Student: The target is a Fic/DOC family protein from Cyclobacteriaceae.

Target sequence: MDWLNHFAKGLELLDDYDHENLDKKGLSKRQANYPELSDYKMVILAMRSDFESGVFGKEKDGSFESAISQITKGFGDEDFYPTLEEKAATLLYLIVKNHGFVDGNKRIAAACFLLFLQSNDLLHNSEGISIISNDALASLTLFLASSKPDEMDTVKKLVISVLNRNN

Starting nanobody, numbered sequentially along the chain: QVQLVETGGGLVQPGGSLRLSCTASMFLFILFNMHWVRQAPGKGLEWLSSIKSLDGDTSYADSVKGRFTISRDNAKNTLYLQMNSLQPDDTAVYFCARSFFLDVSDDFDYWGQGTQVTVSS

Co-folded model of the target and the binder:
Amino acid sequence: MDWLNHFAKGLELLDDYDHENLDKKGLSKRQANYPELSDYKMVILAMRSDFESGVFGKEKDGSFESAISQITKGFGDEDFYPTLEEKAATLLYLIVKNHGFVDGNKRIAAACFLLFLQSNDLLHNSEGISIISNDALASLTLFLASSKPDEMDTVKKLVISVLNRNN
Amino acid sequence: QVQLVETGGGLVQPGGSLRLSCTASMFLFILFNMHWVRQAPGKGLEWLSSIKSLDGDTSYADSVKGRFTISRDNAKNTLYLQMNSLQPDDTAVYFCARSFFLDVSDDFDYWGQGTQVTVSS
Repeated sequence: MDWLNHFAKGLELLDDYDHENLDKKGLSKRQANYPELSDYKMVILAMRSDFESGVFGKEKDGSFESAISQITKGFGDEDFYPTLEEKAATLLYLIVKNHGFVDGNKRIAAACFLLFLQSNDLLHNSEGISIISNDALASLTLFLASSKPDEMDTVKKLVISVLNRNN
Repeated sequence: QVQLVETGGGLVQPGGSLRLSCTASMFLFILFNMHWVRQAPGKGLEWLSSIKSLDGDTSYADSVKGRFTISRDNAKNTLYLQMNSLQPDDTAVYFCARSFFLDVSDDFDYWGQGTQVTVSS
């Protein structure tokens, strides 16, 4: 039964969370294709509608650009975030937590996360099934937003685990 | 500028079939749940079907369940509505619409111009 498989995977994730057994490293250790800052800004612009506040996507400072650049950083030939999953999880976390926009931070973080995954062919597994559901991404984004600063490693590992285990 | 363009409407006999397409451009299609809505002559808007952006989960109004099938092709930025067993009361202008996948409201922020479907002998 398909729903039994989804239920069992969720129980395993919860068990690993409780026992500090979440994935620390991503599975995709290949060269990243980084969207340009302008690509992210185009996505944000296209999210605006008559229903959005007048300040949706208005940057407060350089925190958004800093989050985008952070996932590319390293020392020598070593990336700080060596896998695509670690880069994606870090991007989502930093955009949510840095609060670089007056309004829309969670929605923008989710959108940028999906753009990065799509740019790196990580949205679908080899069977063409989406690596993350709508509800899962919404829940993870809200969970990251409510997390405490000392929970950063754990919540990033949760995102990495979701990406790894649905691949 | 965001665009949603419906095609595939026309005149069809009762019991016939039609396939509508909605082509999206100038936005990242995977961010949006997609919807079909129709408006019959002299009537209000009637929601017909929705499909989620990432997992593809679908929902249908009771009036069309079993006859209509919504689908999407994210690689082609295209939404589809396969309509079977059409009857005269399916005559309407058919619209596609989008909603951001994190929004809890059913307020659709962009709509296409619509395509006319007429079911008549």

Tutor: Every structure and change in binding here is a prediction, not a measurement.

Student: What does F101->W do in the binder's CDR3? The phenylalanine rests against the target's L114, N134 and L137.

Tutor: The mutant is far less likely to bind, by the model. No reliable pose emerges, so its contacts are unknown. The larger double ring may need more room than this spot offers.

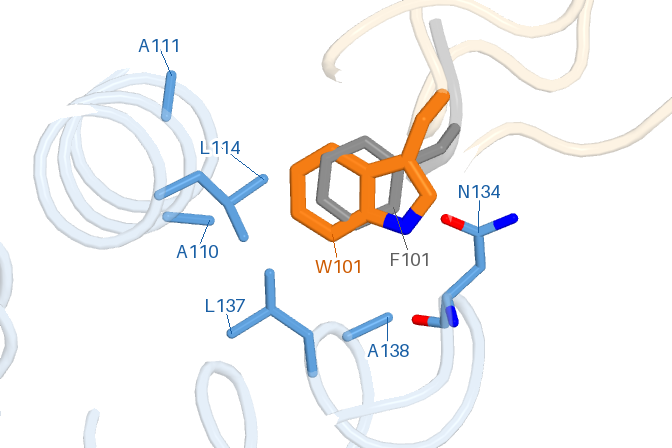
F101->W near target L114, N134 and L137, with the old side chain gray, the new one orange and target residues blue. Throughout, dashed lines are the polar contacts of just the one model drawn; only those that persist from model to model count as bonds in the text.

Student: And F100->W/D103->N, in the same loop?

Tutor: F100 lies against the target's M47 and R107, while D103 forms a salt bridge with R107 but sits near the target's similarly charged E52. The pair ranks lower and cannot be placed with confidence. Added bulk or the loss of the salt bridge could be responsible, and the two cannot be separated.

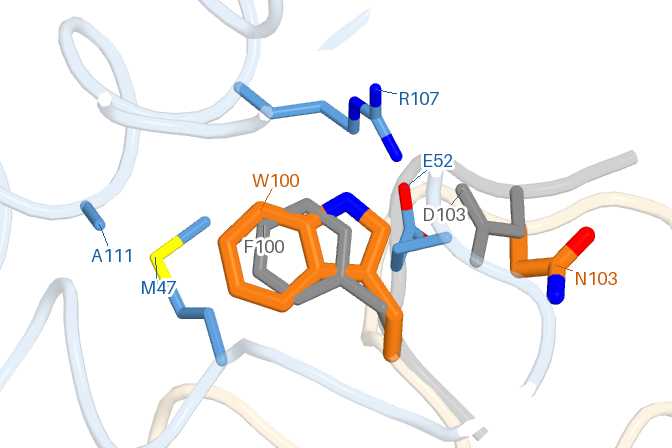
F100->W/D103->N with target M47, E52, R107 and A111.

Student: In CDR2, D55 touches target S133 and makes a backbone hydrogen bond to N134. How does D55->N fare?

Tutor: The calculation strongly disfavors it and finds no dependable pose. Asparagine has nearly the same shape, so the negative charge or the carboxylate's hydrogen bonding may matter, perhaps by holding the loop in position.

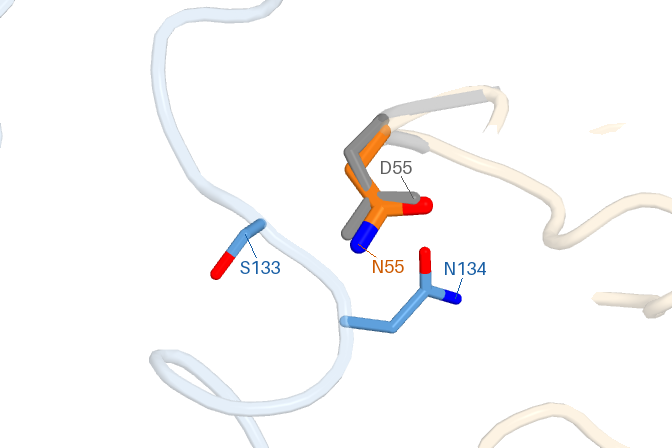
D55->N, laid onto the parent's pose, beside target S133 and N134.

Student: What about S53->F/D109->R?

Tutor: S53 in CDR2 hydrogen-bonds to target N134, and D109 in CDR3 meets the target's loop residues S49 and F51. This mutant ranks far lower, with its placement uncertain. Phenylalanine removes a hydroxyl and adds bulk, while arginine lengthens a side chain and reverses its charge. Either might disrupt the fit.

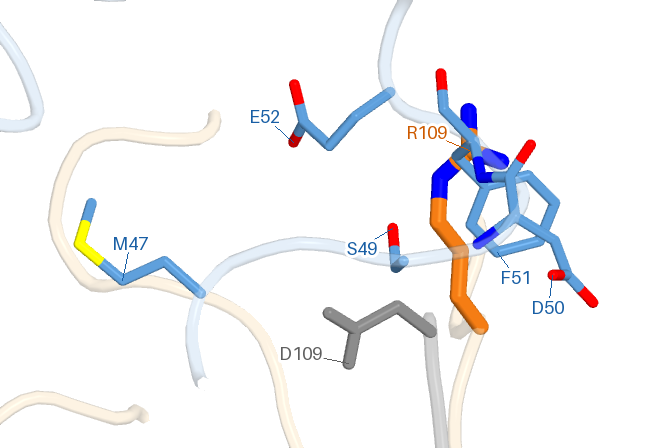
D109->R, laid onto the parent's pose, near target S49, D50, F51 and E52.

Student: The binder's K52 leans on target N134 and forms a salt bridge with D135. What happens with K52->N?

Tutor: Binding becomes much less likely, by the model, and no clear pose results. A short, neutral asparagine probably cannot replace the reach and charge that lysine gives CDR2.

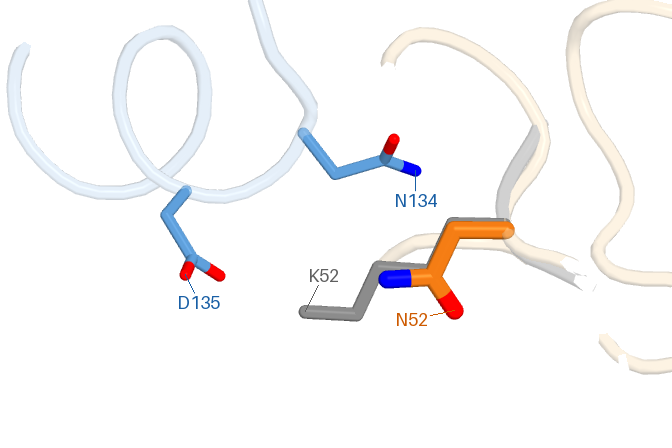
K52->N beside target N134 and D135.

Student: How does L28->W/I30->L do in CDR1?

Tutor: L28 contacts the target's V43 and L115, and I30 contacts its Q118, all in helices. The calculation favors the pair, which becomes the parent sequence. W28 keeps V43 and L115 and extends to target L114 and Q118, while L30 meets target L123. Elsewhere, binder L31 lets go of L114, F101 leaves N134, and R98 loses its hydrogen bond to the backbone of target A46. Broader coverage of a hydrophobic patch may outweigh those losses, though neither substitution can take the credit alone.

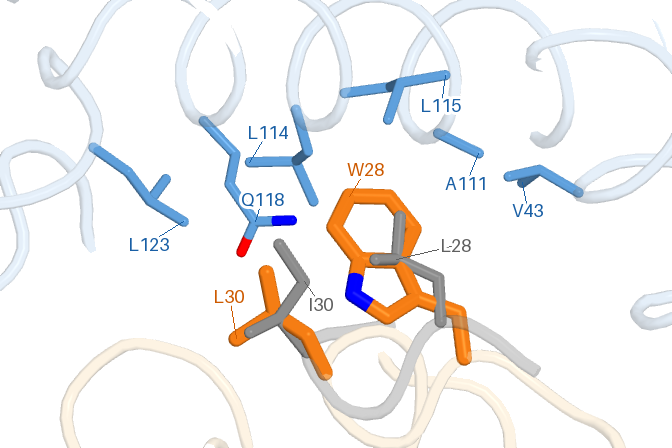
L28->W/I30->L among target V43, L114, L115, Q118 and L123.

Student: With W28 spanning target V43, L114, L115 and Q118, what does W28->I do?

Tutor: It ranks far below the parent sequence and yields no trustworthy pose. Isoleucine is hydrophobic too, so the patch seems to need more reach or a different shape than this compact, branched side chain supplies.

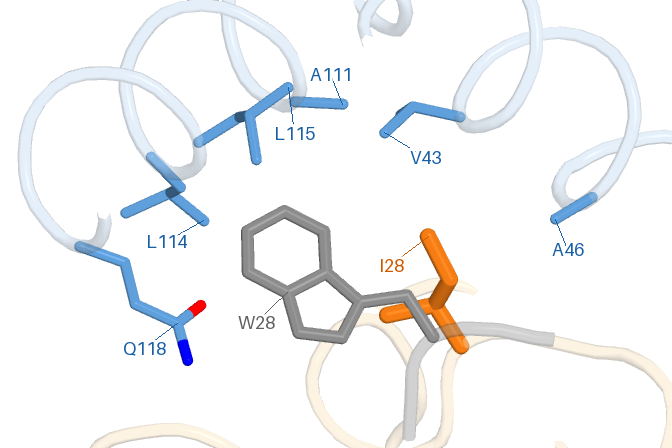
W28->I with target V43, L114, L115 and Q118.

Student: And L54->F in CDR2?

Tutor: L54 nestles against target L114, S133 and N134, with backbone hydrogen bonds to S130 and N134. The substitution is heavily disfavored, and the complex is too uncertain to give contacts. A rigid ring may fit poorly where the binder's backbone comes so close to the target.

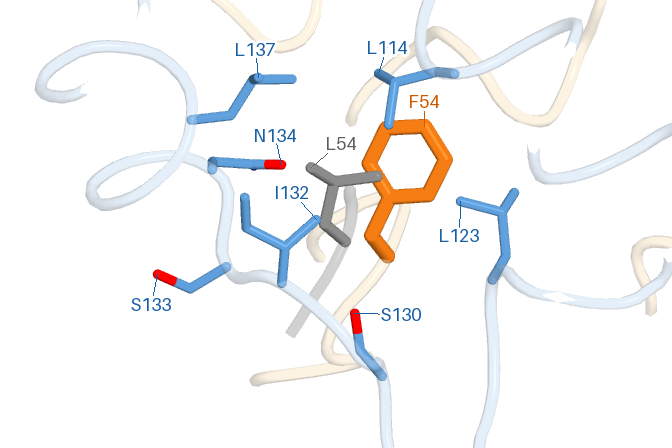
L54->F among target L114, S130, S133 and N134.

Student: What about L54->I/L102->V? L54 has those same partners, and L102 in CDR3 touches target R107, A110, L137 and A138.

Tutor: By the model, this mutant is much less likely to bind. I54 contacts target L114, I132 and N134 and retains the backbone bond to N134, but loses S133 and the bond to S130. V102 reaches only A138. Both new side chains branch next to the backbone, which may suit these sites less well than leucine's shape, but their separate effects are unknown.

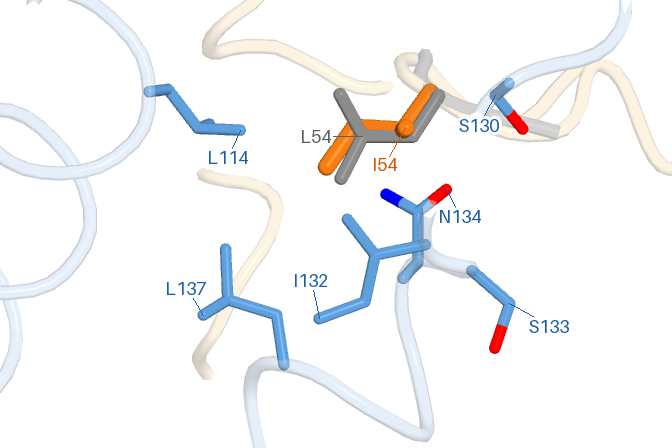
L54->I with target L114, S130, I132 and N134.

Student: In the parent sequence, F101 sits against target A110, L114 and L137. How does F101->Y compare?

Tutor: It ranks far lower, without a convincing pose. The added hydroxyl probably crowds a nonpolar site where it has no good partner. Like the tryptophan result, this suggests limited space.

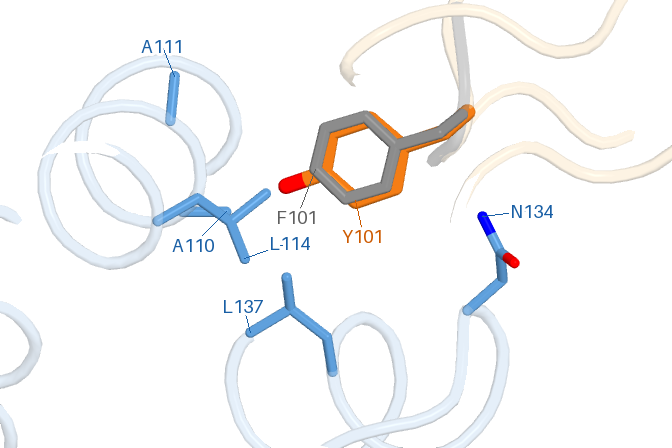
F101->Y near target A110, L114 and L137.

Student: V104 in CDR3 has no consistent contact with the target. Does V104->I change anything?

Tutor: The ranking is about the same, so the parent sequence keeps valine. I104 reaches target W3, near the start of the chain, but that peripheral contact apparently adds little.

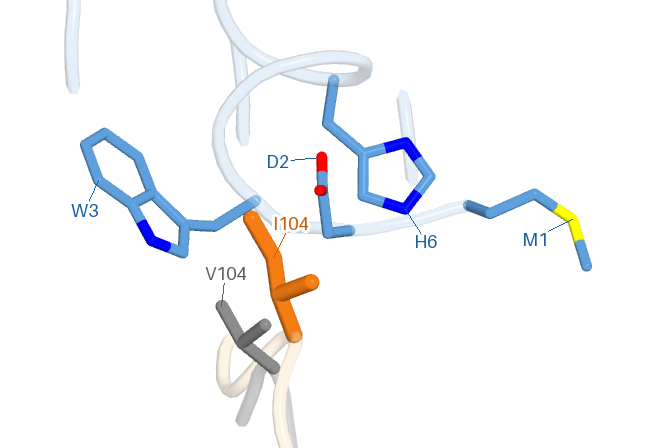
V104->I beside target M1, D2, W3 and H6.

Student: What comes of D55->Q/Y110->N?

Tutor: D55 touches target S133 and hydrogen-bonds with N134, including its backbone, while Y110 in CDR3 has no lasting partner on the target. The calculation disfavors the pair. Q55 bonds to the backbone of target S130 instead and lies against I132 and S133, and N110 just grazes target S49. Binder L54 also picks up I132, and F101 regains N134. These additions may not repay the loss of aspartate's charge and its bonds to N134, although position 110 could contribute.

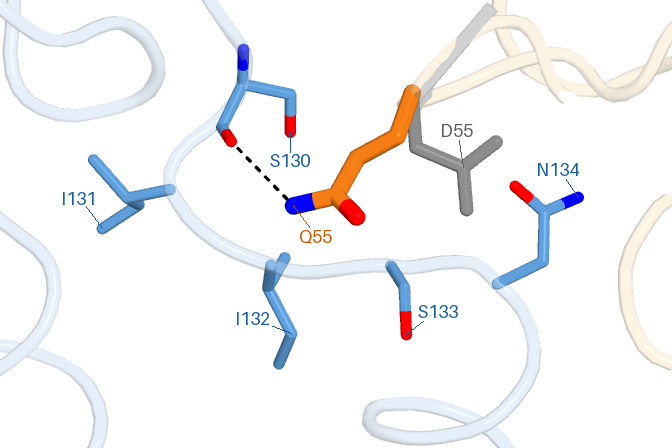
D55->Q alongside target S130, I132, S133 and N134.

Student: And L102->Y, where the binder's leucine meets target R107, A110, L137 and A138?

Tutor: The mutant is about as likely to bind as the parent sequence, by the model, and leucine stays. Y102 keeps R107 and A138 but trades A110 and L137 for target K106, T141 and L142. Binder F101 also gains N134, and Y110 gains S49. There seems to be room for a ring here, with the new contacts roughly balancing the old.

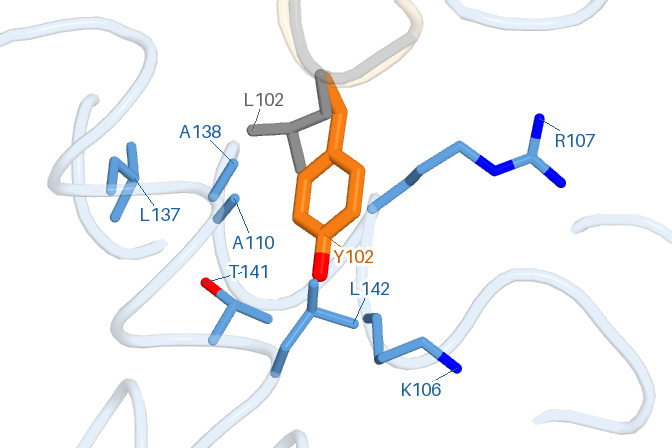
L102->Y among target K106, R107, A138, T141 and L142.

Student: F32 in CDR1 only brushes target A46. What does F32->Y do?

Tutor: It ranks higher and joins the parent sequence. Y32 lightly touches target A46 and M47, which hardly explains the gain. The hydroxyl might suit a partly exposed edge or help shape the loop.

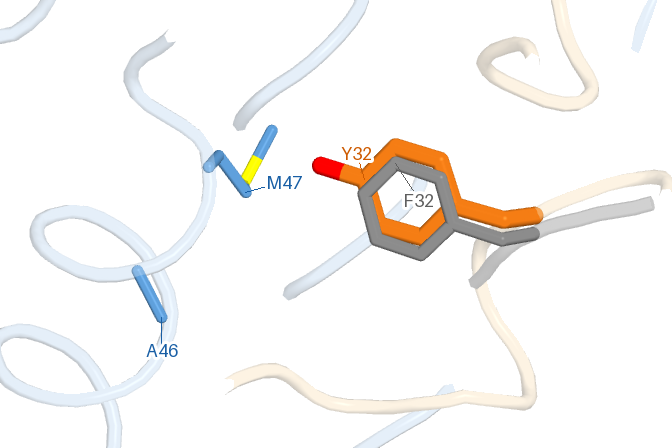
F32->Y next to target A46 and M47.

Student: How about D55->G, given the aspartate's contact with target S133 and hydrogen bonds with N134?

Tutor: It is strongly disfavored, and no pose can be trusted. Glycine removes the side chain and may loosen the loop. All the replacements tried here lack the carboxylate and all those mutants rank lower, which points to that group's importance.

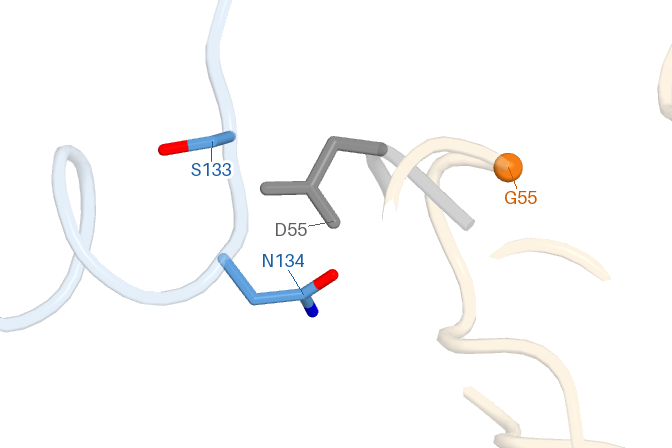
D55->G beside target S133 and N134.

Student: The binder's F101 now contacts target L114 and L137. What happens with F101->L?

Tutor: The model makes this mutant more likely to bind, and it becomes the parent sequence. L101 keeps L114, while its neighbor L102 takes up the contact with target L137. A smaller nonpolar side chain may let CDR3 settle more comfortably, consistent with the poor rankings of the bulkier tryptophan and tyrosine.

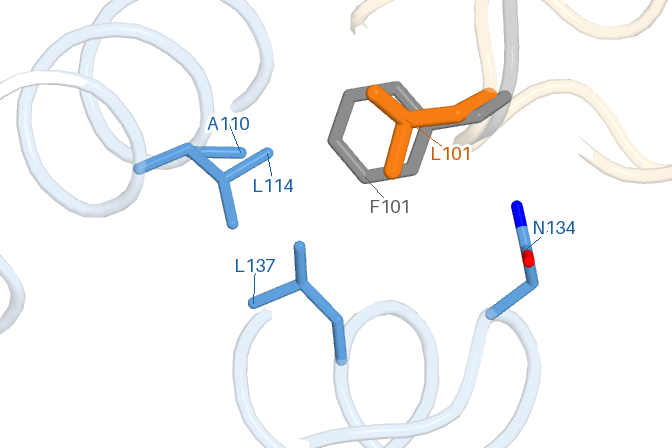
F101->L with target A110, L114, N134 and L137.

Student: And V104->E, where the binder's valine still lacks a steady partner?

Tutor: The calculation has no clear preference, so the substitution is not kept. E104 touches target M1, and binder R98 recovers its hydrogen bond to the backbone of target A46. Since isoleucine and glutamate both change little, this position probably lies outside the core of the interface.

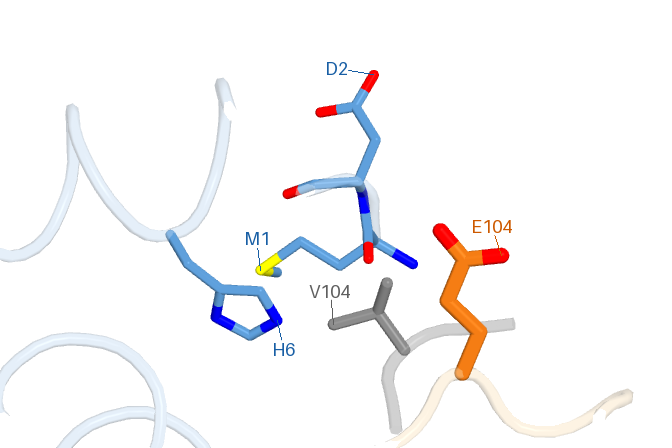
V104->E near target M1, D2 and H6.

Student: Which design ranks highest overall?

Tutor: The one carrying L28->W/I30->L/F32->Y/F101->L. It ranks far above the start, and its interface is predicted with confidence.

Its sequence is: QVQLVETGGGLVQPGGSLRLSCTASMFWFLLYNMHWVRQAPGKGLEWLSSIKSLDGDTSYADSVKGRFTISRDNAKNTLYLQMNSLQPDDTAVYFCARSFLLDVSDDFDYWGQGTQVTVSS

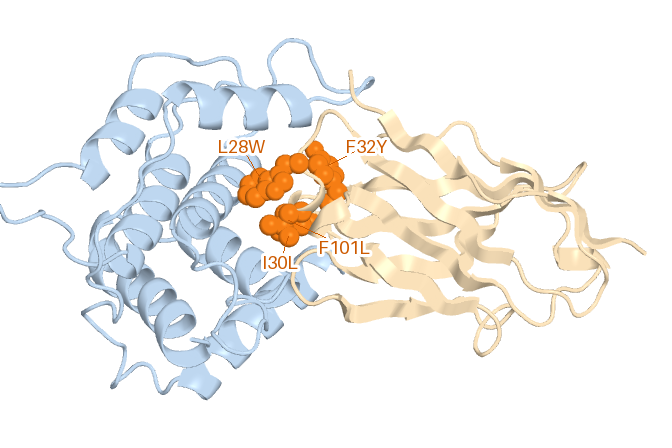
The whole final complex, with the target pale blue, the binder pale orange and side chains that differ from the start as orange spheres.

Student: So what does this target want from a binder?

Tutor: The predictions favor well-fitted hydrophobic side chains against its helices. In CDR1, a broad W28 covers target V43, L114, L115 and Q118, and L31 meets M47 and A111. Leucine at 30 is favored in combination with W28, and tyrosine at 32 for less clear reasons. In CDR3, F100 lies against target M47 and R107, a modest leucine at 101 meets L114, and L102 spans R107, A110, L137 and A138.

They also favor a polar network around target N134, with hydrogen bonds from binder N33, S53, D55 and the backbone of L54. That argues for keeping aspartate at 55, leucine at 54 and the nearby lysine at 52, although its salt bridge is absent from the final model.

The changes to avoid, by the calculation, are larger rings at 101, phenylalanine at 54, isoleucine at 28, asparagine at 52 and loss of the carboxylate at 55. Tyrosine at 102 and the substitutions at 104 are tolerated, but their new contacts bring no clear gain in predicted binding.